The target was a globin domain-containing protein from Thiohalocapsa: MTSEQIAAVRTSWEQLRPISEQTAFQLYTRLFELHPELQHLFKTDTREQGHKLLAMLDTAVASLEDFDTLSTDIRDLGDRHLAYGVRVEHYALFEDALHWALSHGLGERYTPDVATAWRALFGRLADTMRGHTAYAHGSTPQASAS

The starting design was a 78-residue minibinder: NDEIDDRINDLEDQILALMREARRLGGSSAEVNALYDRAEELAEELEEALGQTDSERHFFALMILIQVVAIRRRARRQ

Folding the sequences together gives this model.
Amino acid sequence: MTSEQIAAVRTSWEQLRPISEQTAFQLYTRLFELHPELQHLFKTDTREQGHKLLAMLDTAVASLEDFDTLSTDIRDLGDRHLAYGVRVEHYALFEDALHWALSHGLGERYTPDVATAWRALFGRLADTMRGHTAYAHGSTPQASAS
Amino acid sequence: NDEIDDRINDLEDQILALMREARRLGGSSAEVNALYDRAEELAEELEEALGQTDSERHFFALMILIQVVAIRRRARRQ
Repeated sequence: MTSEQIAAVRTSWEQLRPISEQTAFQLYTRLFELHPELQHLFKTDTREQGHKLLAMLDTAVASLEDFDTLSTDIRDLGDRHLAYGVRVEHYALFEDALHWALSHGLGERYTPDVATAWRALFGRLADTMRGHTAYAHGSTPQASAS
Repeated sequence: NDEIDDRINDLEDQILALMREARRLGGSSAEVNALYDRAEELAEELEEALGQTDSERHFFALMILIQVVAIRRRARRQ
């Protein structure tokens, strides 16, 4: 992520804070409306899920530079999670619901640049969660294909 | 299994609380490092518990592990 993208995520997150619980509720409502089969992925009720999401995002936003420096280490974690049968496509559906909720909560402040910055964050997570073999690792290991 | 799922949810909450406290304190003091060390220990328990159930039922677990791994790898490089 660029320094500008990091700033865009942090600024938009601070703008969202006053309505963050409402935004989290709208995210899960949207997610389960479009993808009711995902309800089994969440053990606790919607309010508890919202609080957990907000805690996770606070930590992630505070540590955005760490995500840039740790993509290889995160890929090793993704490889272990492939062994546990984790389905990374569920994170893509969550990301879509998150972008919808951010757009709804931020309104006109959810500019194309802000949206691109959030997509860059979750795009890195999705690629890493698929592990070292996520993108057609059909030949010798490729530094650029991951 | 509800018992494994409850264990996983509890571990997630504990890890997030430890990381929030470490972030609140800031820096790299022995106290902050102890909080991250405890989070790492719980993250290993979380990975073990995920291996005992269908891990896709625990959406947040992977995202939490990613955050702990990031901090743990940086600490080792220091």

Let's begin with the site. The binder's third helix and the preceding loop lay in a hydrophobic groove lined by target F42, M56, F67, L77, F94 and M129. Around the rim, target K43, K52, D66, D73 and R80 formed salt bridges with the binder. All structures and binding effects here were model predictions, and experiments might show something different.

Each mutant was compared with the parent sequence, the best design up to that point.

## D13N and L62R

The D13N/L62R mutant was expected to bind about as well as the parent sequence. Binder N13 gave up a salt bridge to target K52. In helix 3, R62 traded some of leucine's packing for hydrogen bonds to the target backbone at G78, H81 and M129. These effects may have cancelled, and neither edit was kept.

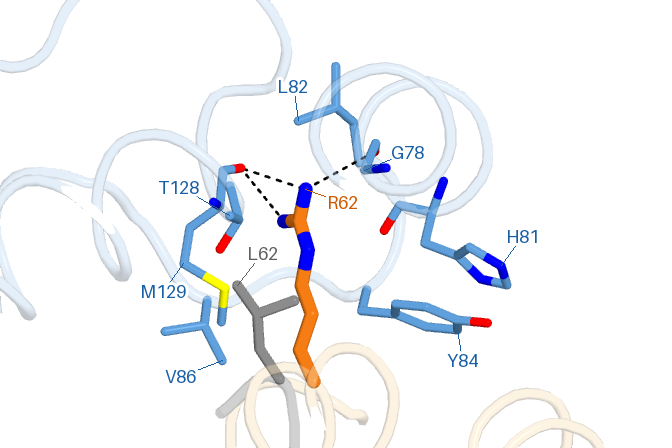
L62R near target G78, H81 and M129, with the old side chain gray, the new one orange and target residues blue. Each close-up shows one of several predicted models, with close polar atoms joined by dashes; the text follows the consensus of the predictions, so the two can differ.

## N9I and R57H

The N9I/R57H change was predicted to be roughly neutral for binding. Both binder positions, in helix 1 and the loop, had only grazed the target, and both now rested against its K43. Contact with a flexible lysine apparently added little, and the parent sequence stood.

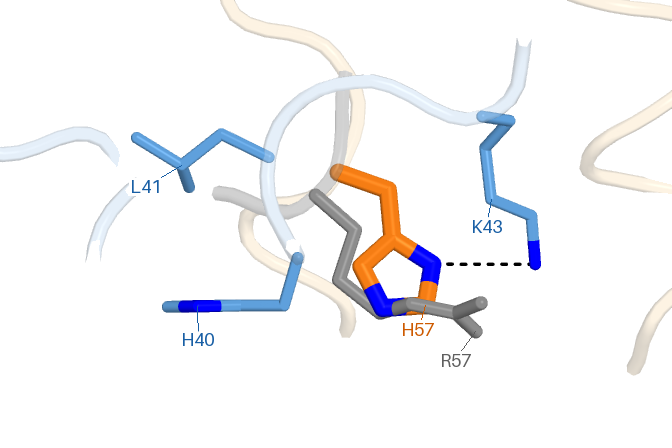
R57H beside target H40, L41 and K43.

## F60R and A70R

Introduced into the parent sequence, F60R and A70R produced a large predicted loss in binding. Binder F60 had nestled among target F42, L53 and M56, while A70 brushed target L70. The mutant could not be placed reliably, so we can only suspect that the groove disfavored the added charges. It was dropped.

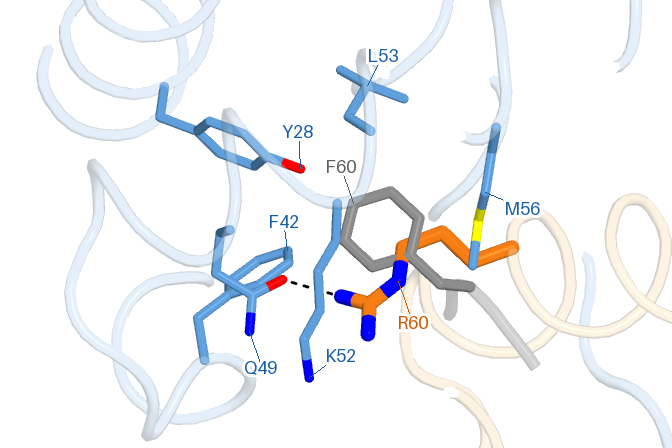
F60R with target F42, L53 and M56.

## N9D and Q67L

Consider N9D with Q67L. Relative to the parent sequence, predicted affinity rose. Binder D9 formed salt bridges with target K43 and K52. In helix 3, L67 lost glutamine's hydrogen bond to the target M56 backbone, but added target A60 to its neighbors T59 and F67. Either charge pairing or hydrophobic burial could have helped, and both edits were carried forward.

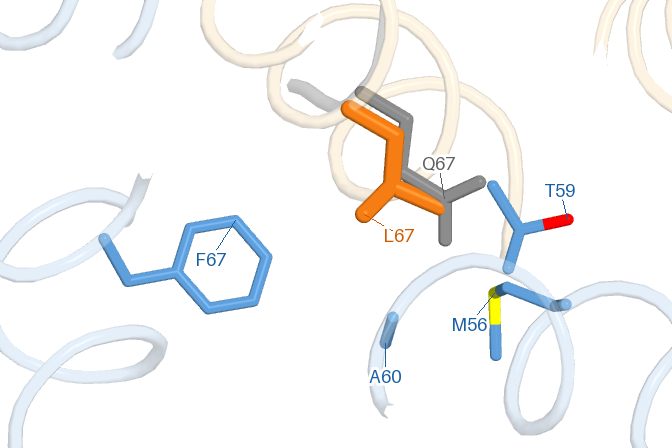
Q67L among target M56, T59, A60 and F67.

## L62K, I64T and L67F

Binding was modelled for L62K, I64T and L67F, which together hurt it badly. Binder K62 left target L77, H81 and M129 for V86, and T64 let go of target M56. Binder F67 reached target L125, but the hydrophobic packing lost along helix 3 probably mattered more. None was kept.

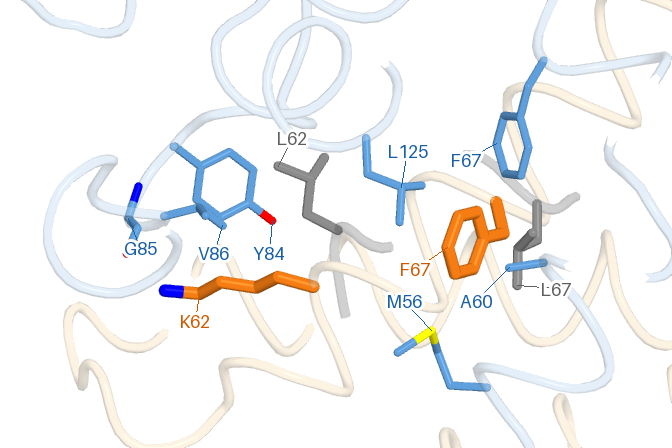
L67F and L62K with target M56, F67, V86 and L125.

## R57Y and L62P

Next to the parent sequence, the R57Y/L62P mutant was predicted to bind about equally well. Binder Y57 lay against target H40, L41 and K43, where arginine had made little contact. Binder P62 retained target H81 and M129 and exchanged L77 for V86. Proline was perhaps tolerated because it sat near the helix's start. The parent sequence stayed.

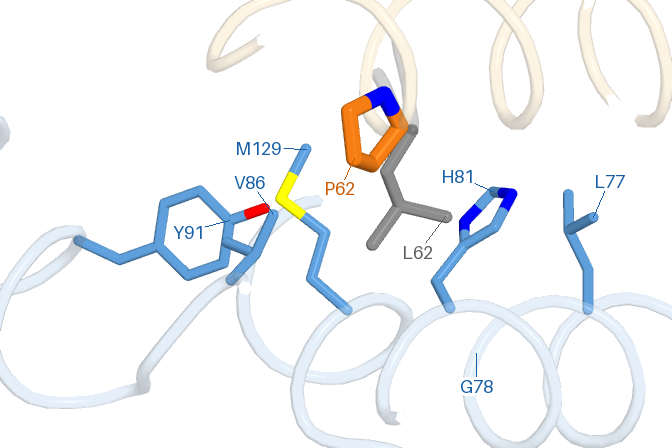
L62P near target H81, V86 and M129.

## L62T and R74S

The L62T/R74S mutant was expected to bind about as tightly as the parent sequence. Binder T62 kept only target M129, and S74 replaced a salt bridge to target D66 with a hydrogen bond. New packing by binder F59 and M63 may have compensated. Neither edit went forward.

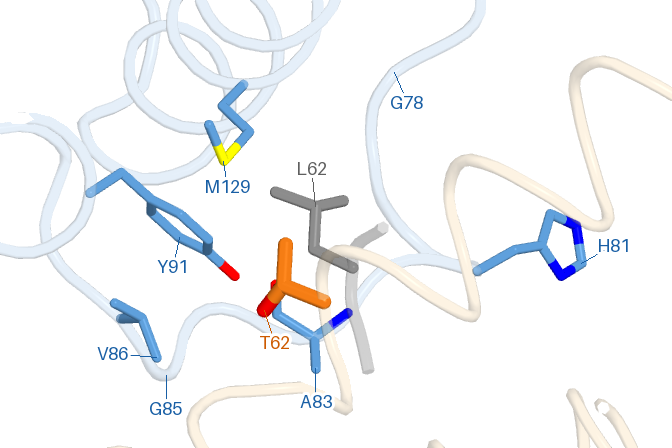
L62T near target H81, Y91 and M129.

## L16F, R23W and R74K

The L16F/R23W/R74K change severely hurt predicted binding. In helix 1, L16 had met target A55 and M56, and R23 target A62, while in helix 3 R74 had paired with target D66. Bulky rings might have crowded the interface, but no dependable bound structure emerged to tell us. The edits were discarded.

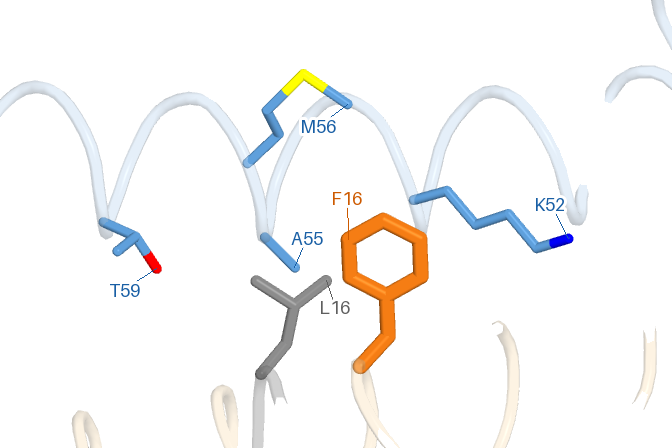
L16F with target K52, A55, M56 and T59.

## D9Q and E47W

Placed in the parent sequence, D9Q and E47W caused a steep fall in computed binding. Binder Q9 lost the salt bridges to target K43 and K52. In helix 2, W47 lay against target R80, H81 and Y84, but could not pair with R80's charge. The ring seemingly failed to repay the lost electrostatics, and the mutant was set aside.

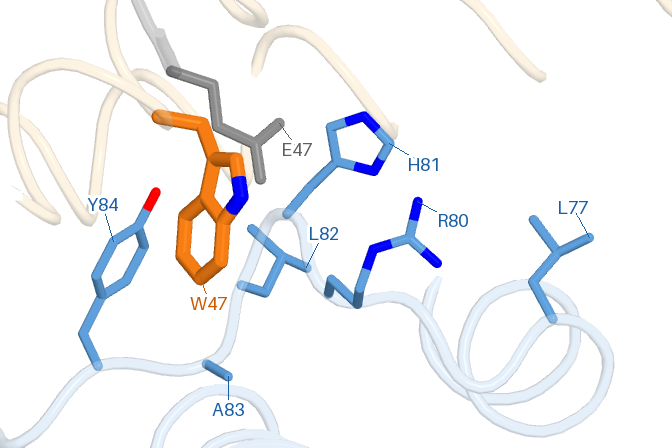
E47W beside target R80, H81 and Y84.

## E56W, F59N and F60R

Take E56W, F59N and F60R together. Predicted affinity fell far below that of the parent sequence. In the binder's loop, W56 reached target F42 and F94, but N59 lost both. Binder R60 hydrogen-bonded to target Y28 and Q49 while giving up F42 and L53. Removing two rings from the groove probably cost more than the new contacts returned, and nothing was kept.

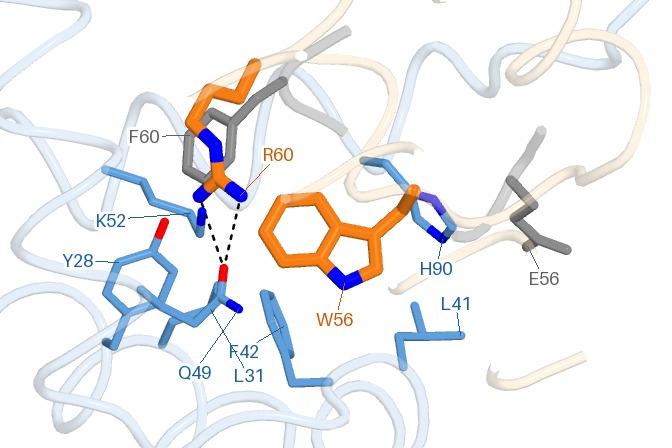
F60R and E56W with target Y28, L41, F42, Q49 and H90.

## L65F and R73A

Binding was computed for L65F and R73A, both in helix 3, which together weakened it. Binder F65 held target L77 but lost H81, while A73 surrendered a hydrogen bond to target S71 and a salt bridge to target D73. Either loss could have been responsible, and neither edit stayed.

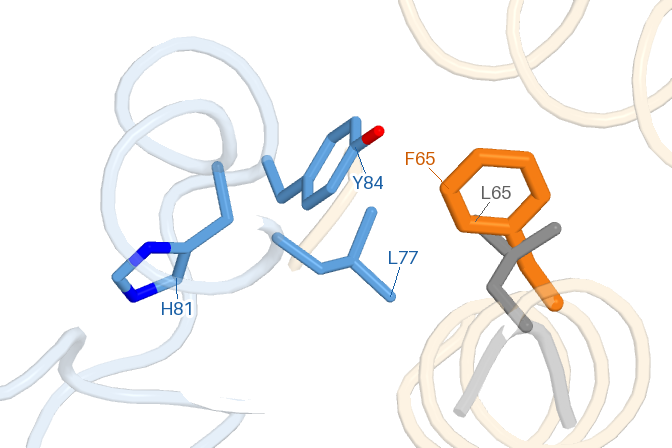
L65F with target L77, H81 and Y84.

## M19L and I71A

Next to the parent sequence, the M19L/I71A mutant was predicted to bind better. In helix 1, L19 met target T59 just as methionine had, and in helix 3, A71 drew back from target S63. Those contacts did not explain the gain. The binder may have settled differently, since its F59 and F60 picked up target H90 and F94, respectively. Both edits were carried forward.

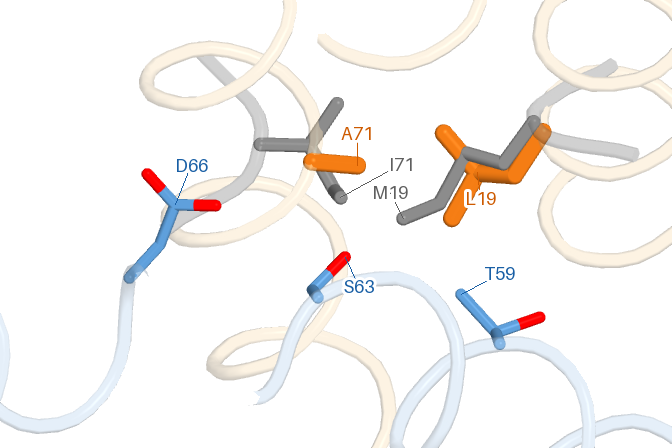
I71A and M19L near target T59, S63 and D66.

## F60I and A71H

The F60I/A71H mutant was expected to bind less tightly than the parent sequence. Binder F60 had spanned target Y28, F42, L53, M56 and F94, whereas I60 reached only K52 and L53. Binder H71 merely skimmed target T59 and S63. Isoleucine likely underfilled the aromatic pocket, and both edits were dropped.

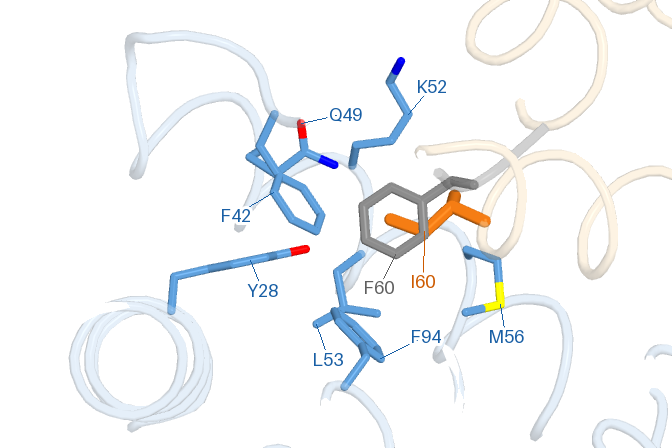
F60I among target Y28, F42, L53, M56 and F94.

## D5Q and E56V

The D5Q/E56V change hurt modelled binding. Binder position 5, in helix 1, made no lasting contact before or after. In the loop, V56 exchanged a hydrogen bond to target H40 for packing against target L41, perhaps a poor trade at the rim. The parent sequence stood.

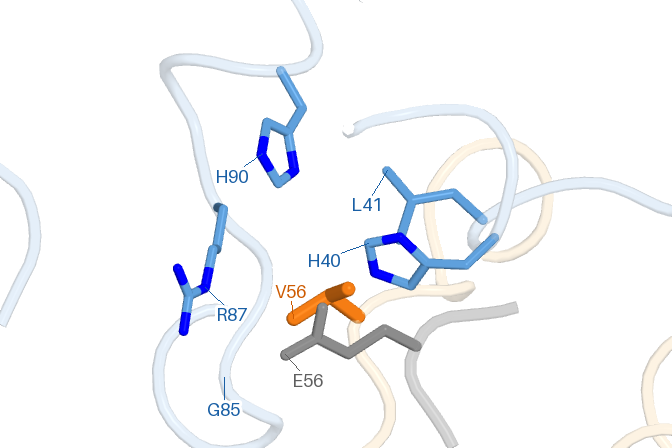
E56V beside target H40, L41, R87 and H90.

## R57A and F60H

Introduced into the parent sequence, R57A and F60H produced a predicted gain in binding. Binder H60 kept a ring against target F42, M56 and F94 and added a hydrogen bond to target Y28. Binder A57 released target L41, whose backbone now hydrogen-bonded to the backbones of binder H58 and F59. The smaller alanine may have let the loop approach, though either edit could have helped. Both were kept.

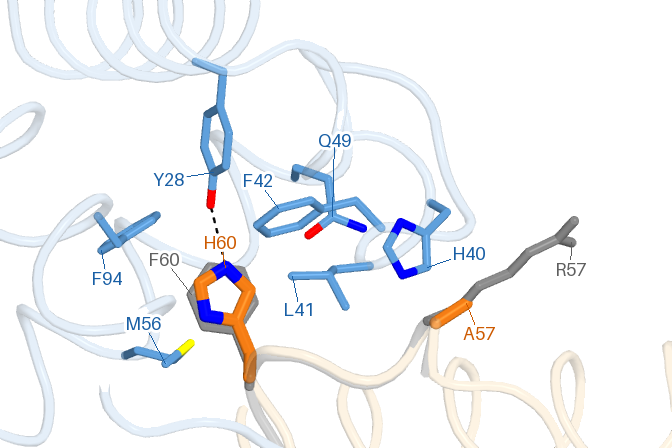
F60H and R57A with target Y28, L41, F42, M56 and F94.

## L18A, M63T and A70L

Consider L18A, M63T and A70L. Relative to the parent sequence, computed affinity was raised. In helix 3, binder L70 touched target D66, F67 and L70, where alanine had met only F67. Binder T63 held target M56 and M129 but lost L125, and position 18, in helix 1, stayed off the interface. The leucine's wider reach was a plausible cause, but it was never tested alone. All three edits were retained.

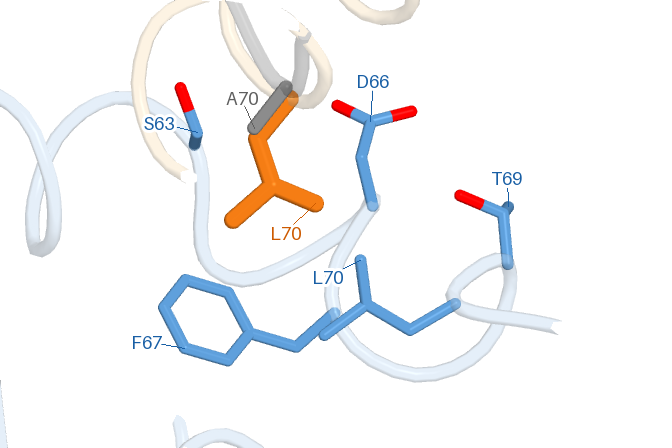
A70L near target D66, F67 and L70.

## D2N and D54Y

Binding was modelled for D2N and D54Y, which together reduced it. At the start of helix 1, N2 gained a hydrogen bond to target K43, while loop position 54 had no persistent contact in either form. Losing a negative charge near that lysine might have mattered, but the edited residues' contacts offered no clear explanation. Neither edit was kept.

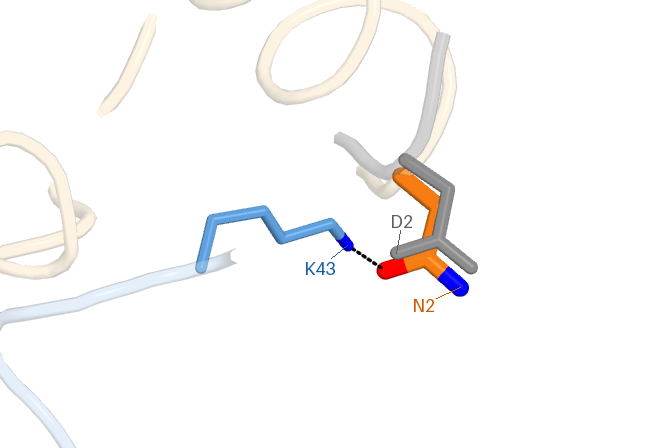
D2N beside target K43.

That left the L18A/M63T/A70L mutant as the best design overall. It also carried N9D, M19L, R57A, F60H, Q67L and I71A, and it was predicted to bind far better than the start, with a confidently modelled interface.

Its sequence was: NDEIDDRIDDLEDQILAALREARRLGGSSAEVNALYDRAEELAEELEEALGQTDSEAHFHALTILILVVLARRRARRQ

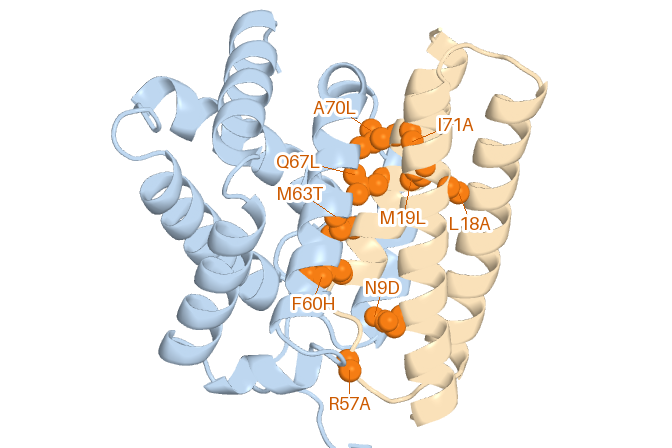
The final complex, with the target pale blue, the binder pale orange and side chains that differ from the start as orange spheres.

So what did this target want from a binder? The predictions favored rings at binder positions 59 and 60: phenylalanine against target Y91 and F94, and histidine within hydrogen-bonding reach of target Y28. A small residue at 57 accompanied backbone pairing between the loop and target L41. Along helix 3, they favored a largely aliphatic face, with leucines at 65, 67 and 70, isoleucines at 64 and 66, and a small side chain at 71. Position 62 was more forgiving, accepting arginine, proline or threonine in otherwise different mutants. At the rim, they favored acids at binder 9, 47 and 56, facing target K52, R80 and H40, and arginine at 73.

The things to avoid were arginine or isoleucine at 60, loss of the ring at 59, bulky aromatics at 16, 23, 47, 65 or 67, and removal of those rim charges. Since every mutant combined edits, each of these preferences remained an inference.